The target is L antigen family member 3 from Clupeocephala.

Target sequence: MSLKSISANMLKKKKKMAEDVSGNNHAQQMLGFNLDVPFPSEREASIALNSLSPDREPRKGGITKELVAVGNVLSVRWTADEARVLRVSVGSFLDHLALVLETMEAFGPPIS

Starting binder: QSIEELLEELIEEAEGESPETALRILKKVIYIAKEEGDEEIFDRALTAFIRALRRRRRRRRRRQ

Folding the sequences together gives this model.
């Protein structure tokens, strides 16, 4: 039995356990929304990610927001219980994104 | 003490200030970093500046 075979078996068991614990969680109807924002560079996407990340825990449950930067693209994924909560969170994000874009334009491109 | 260390201290100081004061401090840090060619400080100060803008918006919403 190779080390790769052992590692693969452990990963498969870990994945199956996670699925079993979750049960039919995704059977519940959760609202989702995805947004991909391309930036002129990977560095600018990273600045945007760091600028838009929450600086404290959300005050209200029933919604999740995931931010990640892959290359020059900032990706945002929402999951929410209600359309109203989702719309508010998306709207707030778009307002803050506008601040980022305006600020980057005002100070010019990063130095290189 | 290097200019980079001074600029780092100013970024940290700005975190403890009102949003309006933070914006003034960080604008200066951004321009100095740009003149010095300090990419790391420029990025950090720009990030902090945007976060200060967010703080200012939160205070305005609280007042209703």
């Amino acid at each position: 039995m190779s080390l790769k075979s052992i590692s693969a078996n452990m990963l498969k068991k870990k994945k199956k356990m996670a699925e079993d614990v979750s049960g039919n969680n995704h059977a519940q109807q959760m609202l989702g929304f995805n947004l991909d924002v391309p930036f002129p560079s990977e560095r600018e996407a990273s600045i945007a990610l760091n600028s838009l990340s929450p600086d404290r825990e959300p005050r209200k449950g029933g919604i999740t927001k995931e931010l990640v930067a892959v290359g020059n693209v900032l990706s945002v994924r929402w999951t929410a219980d209600e359309a109203r909560v989702l719309r508010v969170s998306v709207g707030s994000f778009l307002d803050h994104l506008a601040l980022v874009l305006e600020t980057m334009e005002a100070f010019g491109p990063p130095i290189s | 003490q290097s200019i980079e260390e001074l600029l780092e201290e100013l970024i940290e100081e700005a975190e403890g200030e009102s949003p309006e004061t933070a914006l003034r401090i960080l604008k200066k840090v951004i321009y100095i970093a740009k003149e010095e060619g300090d990419e790391e400080i420029f990025d950090r100060a720009l990030t902090a500046f945007i976060r200060a803008l967010r703080r200012r918006r939160r205070r305005r919403r609280r007042r209703q």

Nothing was tested at the bench, so all structures and effects on binding described here are computed predictions.

## Design 1: position 46

The first edit was Leu46→Lys, in the binder's third helix, where leucine rested against Ile47 and Phe107 of the target. The calculation disfavored it, and the starting design remained the reference. Lysine kept Phe107 and hydrogen-bonded to the target's Gly108 backbone, but left Ile47, while binder Arg51 lost its salt bridge to target Asp55. Hydrogen bonds gained here and elsewhere apparently did not make up for placing a charge between hydrophobic side chains.

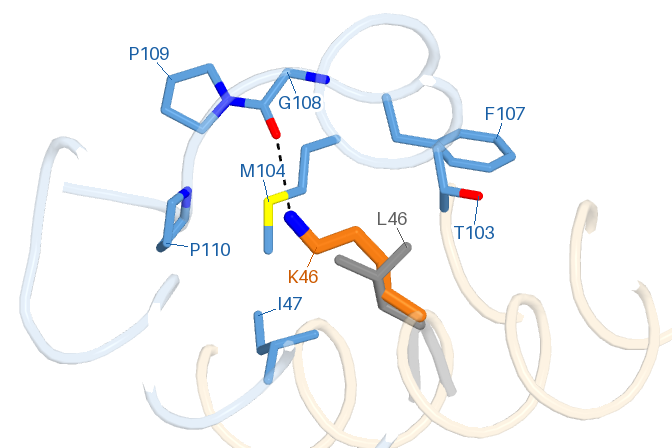
Leu46→Lys near target Ile47, Phe107 and Gly108, with the old side chain in gray, the new one in orange and the target's residues in blue. Dashes in these pictures mark polar contacts in a single prediction; the text goes by what most predictions agree on, which may be fewer bonds.

## Design 2: position 51

Arg51→Gln replaced a third-helix arginine that lay against target Ser51, hydrogen-bonded to the backbone of Asn50 and Ser53, and paired with Asp55. This design was strongly disfavored. Glutamine managed only a hydrogen bond to the Ser51 backbone. Being shorter and neutral, it probably could not bridge the target's backbone oxygens and the acidic loop residue as arginine had.

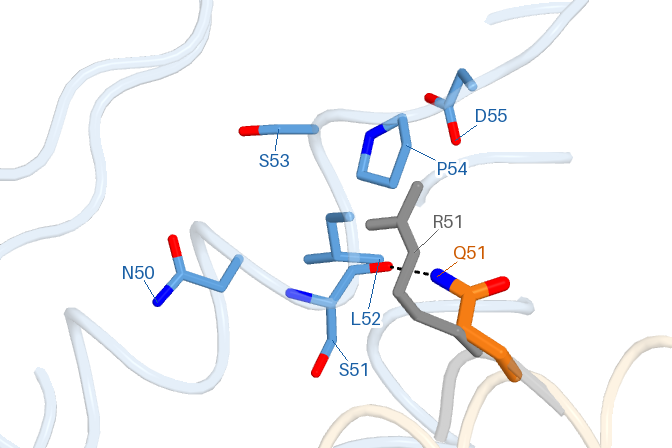
Arg51→Gln beside the target stretch from Asn50 to Asp55.

## Design 3: position 49

Phe49→Met changed a third-helix ring that touched the target's Thr103 and Phe107. The calculation came out heavily against it. Methionine touched only Phe107, and Lys27, Ile30 and Tyr31 of the binder's second helix all lost their contact with that ring. The flexible side chain may have failed to hold this cluster in place.

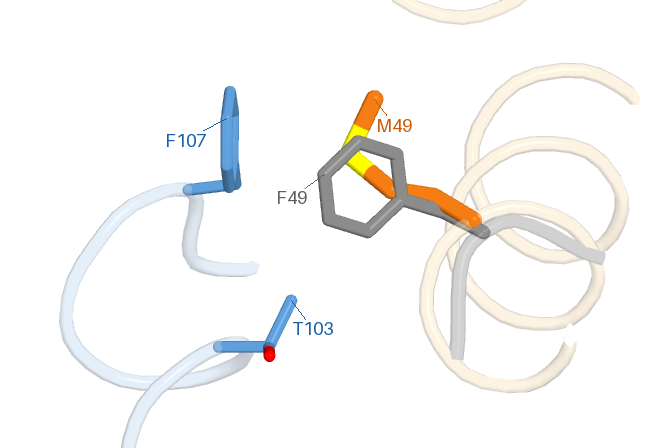
Phe49→Met with target Thr103 and Phe107.

## Design 4: positions 53 and 54

Leu53→Lys/Arg54→Met altered neighbors farther along the third helix. Leucine had contacted target Leu99, while arginine had touched Leu52 and hydrogen-bonded to the backbone of Ser51 and Ser53. The pair was favored and became the new reference.

Lys53 still lay against Leu99 and added a hydrogen bond to target Thr103, and Met54 traded the arginine's contacts for packing on target His96. Lysine's hydrocarbon stem can stand in for leucine while its tip finds a polar partner, and methionine can cover a ring without bringing a charge. Either edit could have supplied the gain.

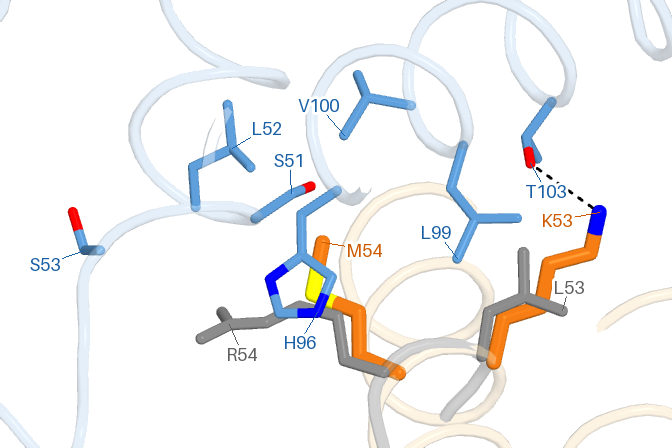
Leu53→Lys/Arg54→Met among target Ser51, Leu52, Ser53, His96, Leu99 and Thr103.

## Design 5: position 51

Arg51→Gly removed the side chain that, in the new reference, bonded to the target backbone at Asn50, Ser51 and Ser53 and paired with Asp55. The result was disfavored. Glycine made no lasting contact, which again suggested that the arginine's polar network mattered. The contacts do not explain why the penalty was milder than glutamine's, though the references differed.

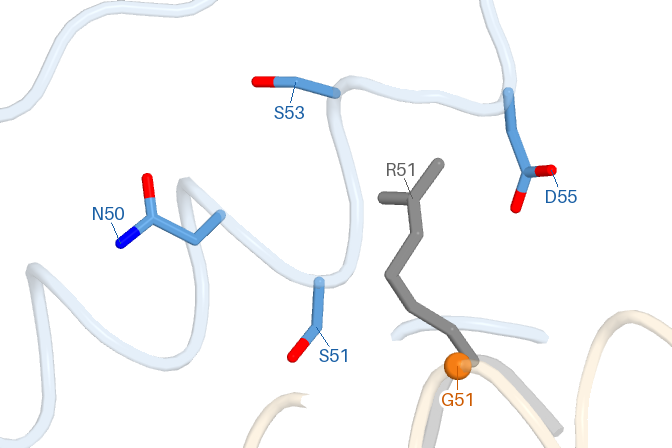
Arg51→Gly with target Asn50, Ser51, Ser53 and Asp55.

## Design 6: positions 30 and 39

Ile30→Phe/Glu39→Ser spanned two binder helices. Ile30, in the second, touched target Phe107. Glu39, in the third, lay against target Arg43, Ile111 and Ser112 and made a backbone hydrogen bond with Arg43. The calculation disfavored the combination.

Phe30 still met Phe107, but Ser39 retained only the backbone bond. Binder Leu46 also came off Phe107, and Lys34 lost its hydrogen bond to that residue's backbone. Crowding by the new ring and the short reach of serine are both plausible causes.

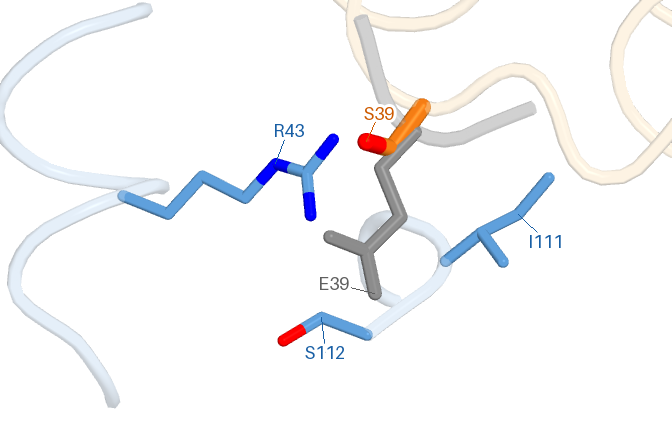
Glu39→Ser near target Arg43, Ile111 and Ser112.

## Design 7: position 57

Late in the third helix, Arg57→Gln replaced a residue that hydrogen-bonded to the backbone of target Asp95. The calculation showed no real preference, so the reference stood. Glutamine only grazed Asp95, His96 and Leu99. Binder Lys53 slipped off Leu99, while Asp43 and Thr47 gained packing on target Arg43 and Ser51, respectively. The arginine's bond was probably worth little, or was offset by these shifts.

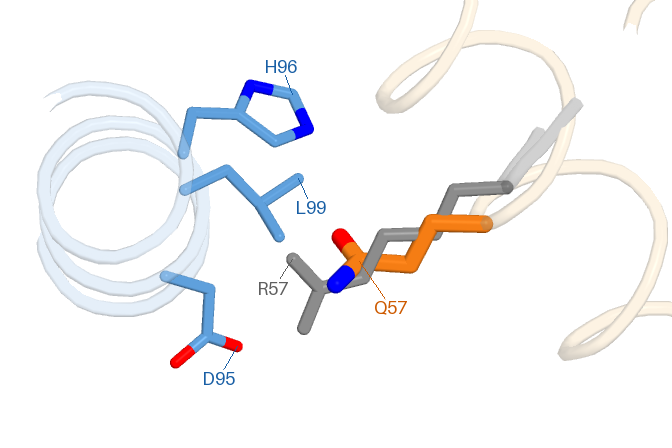
Arg57→Gln facing target Asp95, His96 and Leu99.

## Design 8: positions 23 and 51

Leu23→Ile/Arg51→Lys combined a second-helix position that had no regular target contact with the arginine bridging the target backbone and Asp55. This design was disfavored.

Ile23 stayed clear of the target. Lys51 kept the salt bridge and the bonds to Asn50 and Ser53, but touched Ser51 without bonding to its backbone, and binder Lys53 lost its bond to target Thr103. Arginine's broad, hydrogen-rich tip may offer more than charge alone, although an effect of Ile23 on the binder's fold cannot be excluded.

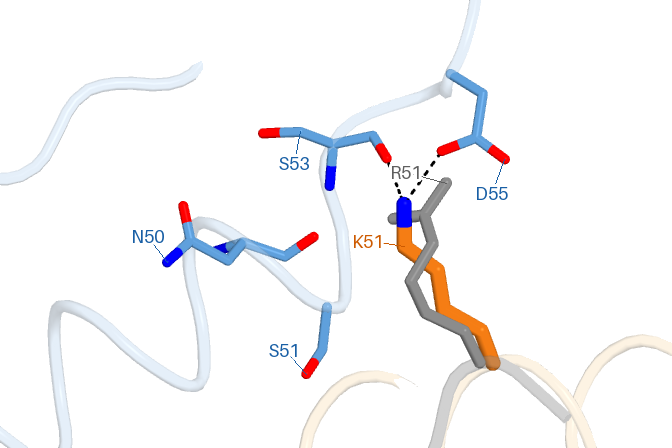
Arg51→Lys alongside target Asn50, Ser51, Ser53 and Asp55.

## Design 9: position 43

Asp43→Gln neutralized a third-helix residue that formed a salt bridge with the target's Arg43 and touched its Ile47. The calculation favored the reference over this edit. Glutamine preserved the Ile47 contact but not the salt bridge, so the missing negative charge was the likeliest cause.

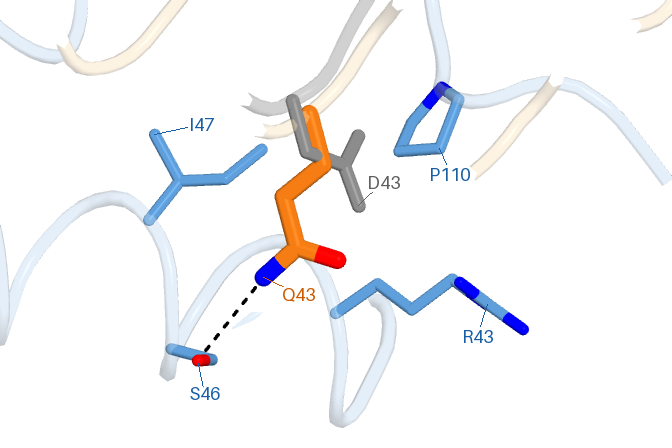
Asp43→Gln next to target Arg43 and Ile47.

## Design 10: positions 47 and 61

In Thr47→Leu/Arg61→Glu, the mid-helix threonine had touched target Asn50, whereas the arginine near the binder's C-terminus had no consistent partner. The outcome was essentially level, and neither edit was kept.

Leu47 spread across target Ile47, Asn50 and Ser51, and Glu61 just brushed His96. However, binder Arg51 lost its links to target Ser53 and Asp55, and Glu39 left Ile111. Better hydrophobic coverage may have been canceled by these losses, though the charge reversal at 61 clouds the reading.

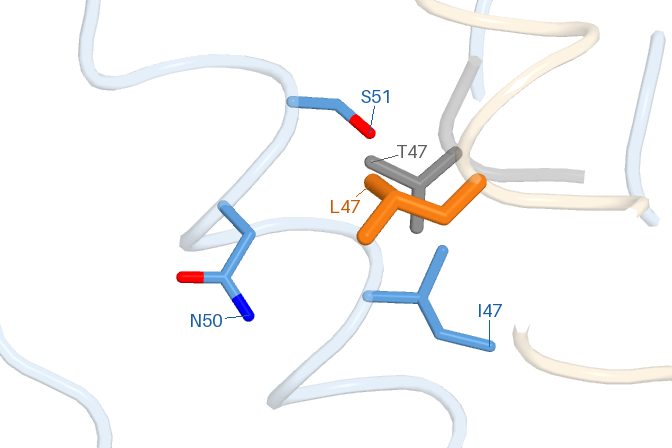
Thr47→Leu against target Ile47, Asn50 and Ser51.

## Design 11: position 47

Thr47→Asn put an amide in place of the threonine that rested on target Asn50. It was sharply disfavored. Asparagine gave up that packing for a hydrogen bond to target Ser51, and binder Arg51 again parted from Ser53 and Asp55. Leucine had brought the same disruption with added packing, so the larger cost here may reflect a polar group offering no such compensation.

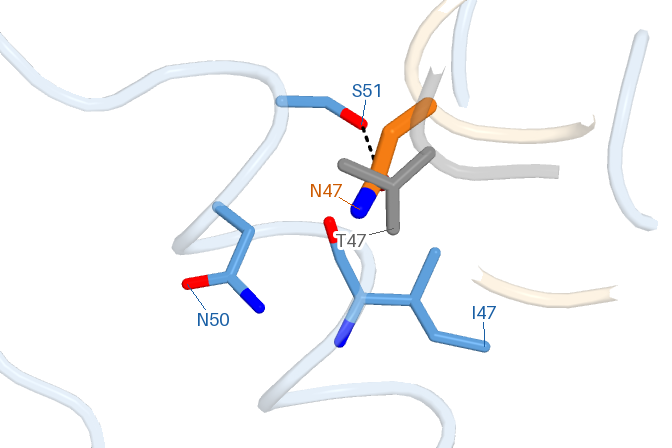
Thr47→Asn with target Ile47, Asn50 and Ser51.

## Design 12: position 49

Phe49→Leu swapped the ring lying on target Thr103 and Phe107 for a branched aliphatic side chain. The calculation was largely indifferent, and the reference was retained. Like methionine, leucine touched only Phe107, so losing Thr103 could hardly explain the methionine penalty alone. This time binder Tyr31 left Phe107 but Lys27 and Ile30 stayed, suggesting that leucine supported the cluster adequately.

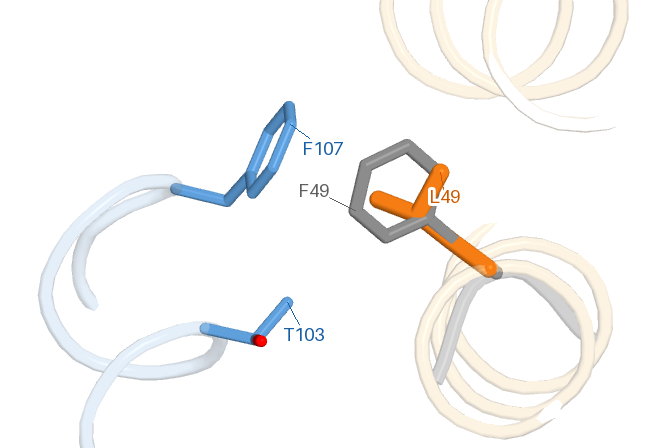
Phe49→Leu beside target Thr103 and Phe107.

## Design 13: position 46

Leu46→Met returned to the leucine seated against target Ile47 and Phe107. The calculation favored this design, which took over as the reference. Methionine held both contacts and reached target Thr103 and Met104 as well. Its longer, unbranched chain seemed to fill the space between the target helices more completely, without the charge that lysine had brought.

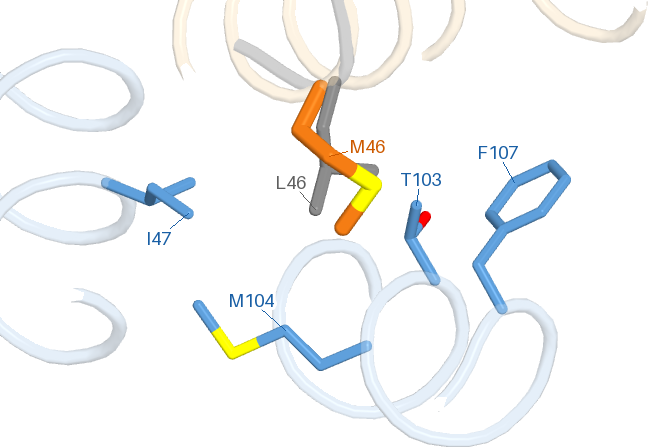
Leu46→Met amid target Ile47, Thr103, Met104 and Phe107.

## Design 14: position 50

Ile50→Thr made a smaller, more polar residue of the third-helix isoleucine that contacted target Ser51, Val100 and Thr103. It was disfavored by a wide margin.

Threonine touched Ser51, Leu99 and Val100 and hydrogen-bonded to Thr103. Meanwhile binder Lys53 lost its own bond to Thr103, Met46 left target Ile47, and Arg57 lost its bond to the Asp95 backbone. The hydroxyl probably competed with the lysine while filling a largely hydrophobic site less well.

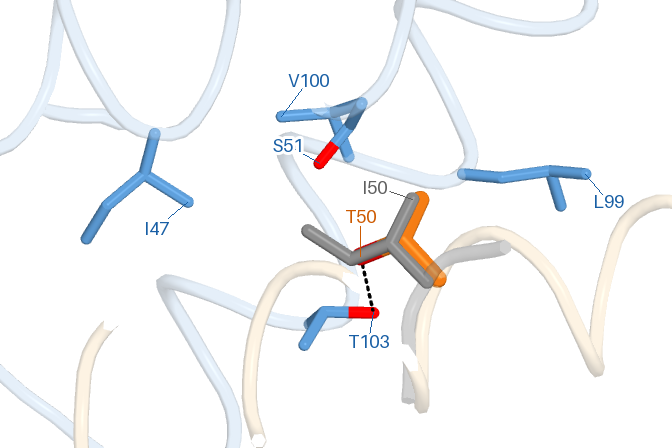
Ile50→Thr surrounded by target Ser51, Leu99, Val100 and Thr103.

## Design 15: position 47

Thr47→Val exchanged a hydroxyl for a methyl on the residue touching target Asn50. This edit was favored and was carried into a new reference. Valine kept Asn50 and added target Ile47, without the disturbance to binder Arg51 seen with leucine and asparagine. The site appeared to suit a nonpolar side chain of threonine's size and shape.

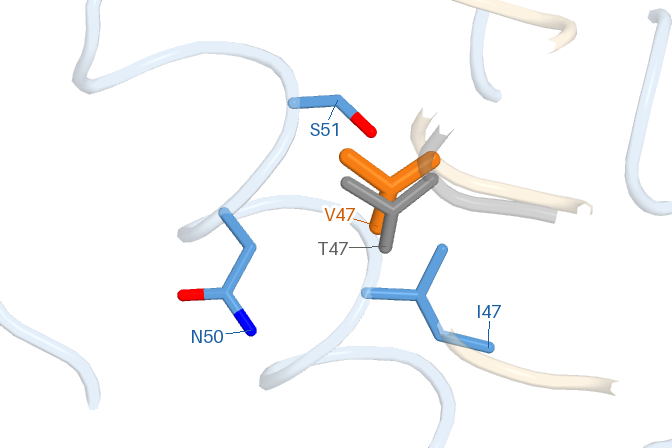
Thr47→Val near target Ile47, Asn50 and Ser51.

## Design 16: positions 42 and 46

Phe42→Glu/Met46→Lys charged two hydrophobic positions in the third helix. Phenylalanine had rested on target Pro110, and methionine on Ile47, Thr103, Met104 and Phe107. The calculation neither favored nor disfavored the pair, leaving the reference in place.

Glu42 formed a salt bridge with target Arg43, while Lys46 touched only Ile47. Binder Lys34 and Asp43 gained packing on target Phe107 and Arg43, respectively. Since lysine at 46 had been disfavored alone, the new salt bridge may have offset lost packing, but Glu42 was never tried separately.

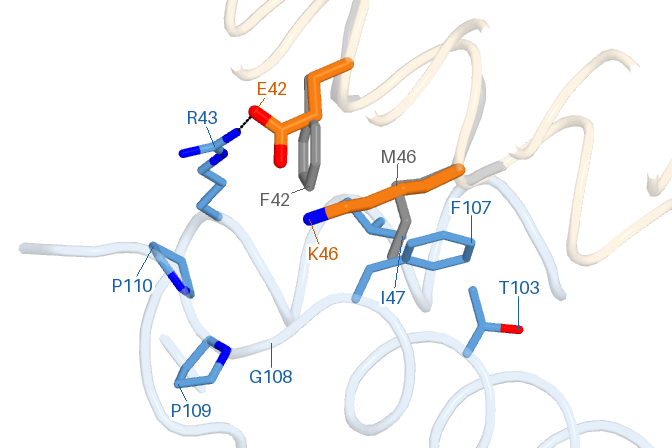
Phe42→Glu/Met46→Lys with target Arg43, Ile47, Thr103, Phe107 and Pro110.

## Design 17: position 49

Phe49→His placed a smaller, polar ring where phenylalanine met target Thr103 and Phe107. It made little difference to the calculation and was not adopted. Histidine preserved both contacts, although binder Arg57 lost its bond to the target's Asp95 backbone. Taken with leucine and methionine, this suggested that a ring or a branched shape mattered more here than hydrophobicity alone.

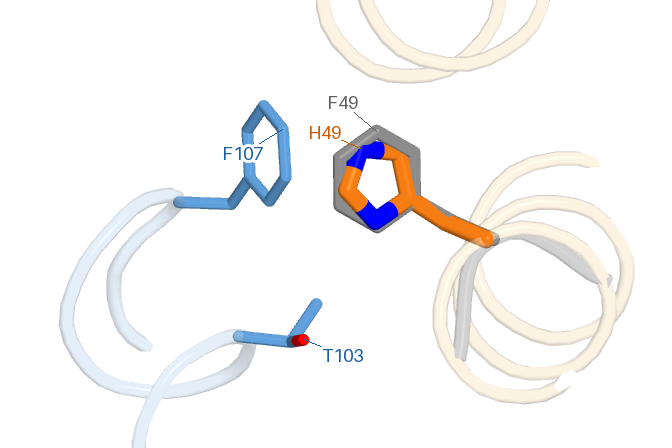
Phe49→His facing target Thr103 and Phe107.

## Design 18: position 31

Tyr31→Leu changed a second-helix residue that leaned on target Phe107. The design came out about even with the reference, which was kept. Leucine maintained the contact, and binder Phe42 additionally reached target Pro109. Neither the tyrosine's ring nor its hydroxyl seemed essential.

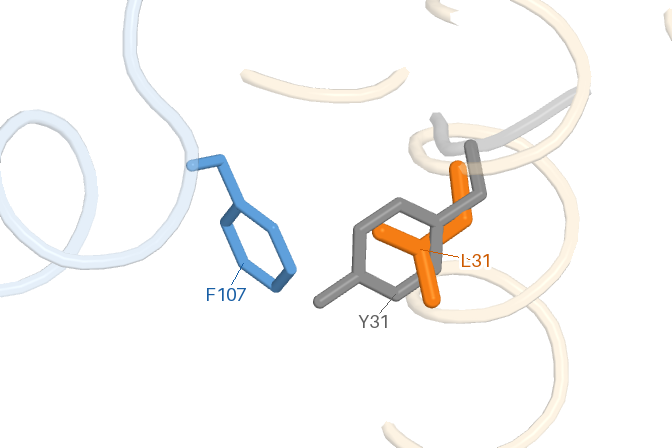
Tyr31→Leu beside target Phe107.

## The final design

The best design overall was design 15, carrying Leu46→Met/Thr47→Val/Leu53→Lys/Arg54→Met. The calculation strongly favored it over the starting binder, and its interface was predicted with confidence.

Final binder: QSIEELLEELIEEAEGESPETALRILKKVIYIAKEEGDEEIFDRAMVAFIRAKMRRRRRRRRRQ

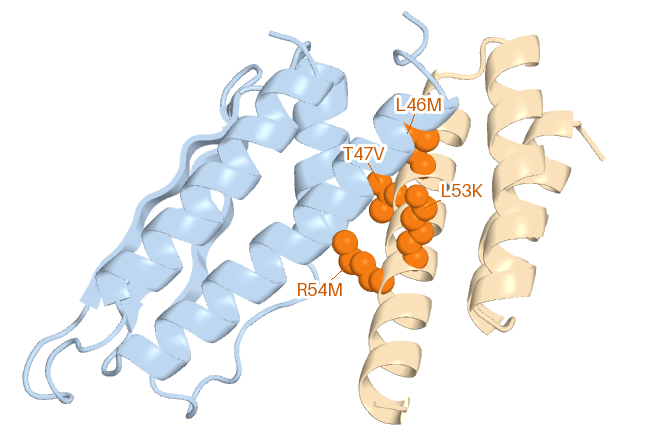
The whole final complex, with the target in pale blue, the binder in pale orange and the side chains that differ from the start as orange spheres.

## What the target wants

The predictions favor a hydrophobic center on the binder's third helix: a long, flexible Met46 reaching target Ile47, Thr103, Met104 and Phe107, a compact Val47 against Ile47 and Asn50, and Ile50 against Ser51, Val100 and Thr103. Binder positions 27, 30, 31 and 49 gather around target Phe107 and allow some variation, with phenylalanine, leucine or histidine at 49 and tyrosine or leucine at 31.

Around that center, the predictions favor matched charges: binder Asp43 opposite target Arg43, and binder Arg51 engaging Asp55 and the nearby backbone. Lys53 and Met54 were favored as a pair. In the final model the lysine covered target Leu99, bonded to Thr103 and paired with Glu102, while the methionine lay on Ser51 and His96. Binder Arg57 appeared more dispensable.

The edits to avoid, by these predictions, are asparagine at 47, threonine at 50, methionine at 49, lysine at 46 on its own, and loss of the charge at 43 or 51. A new hydrogen bond was generally a poor trade when it came at the cost of hydrophobic packing.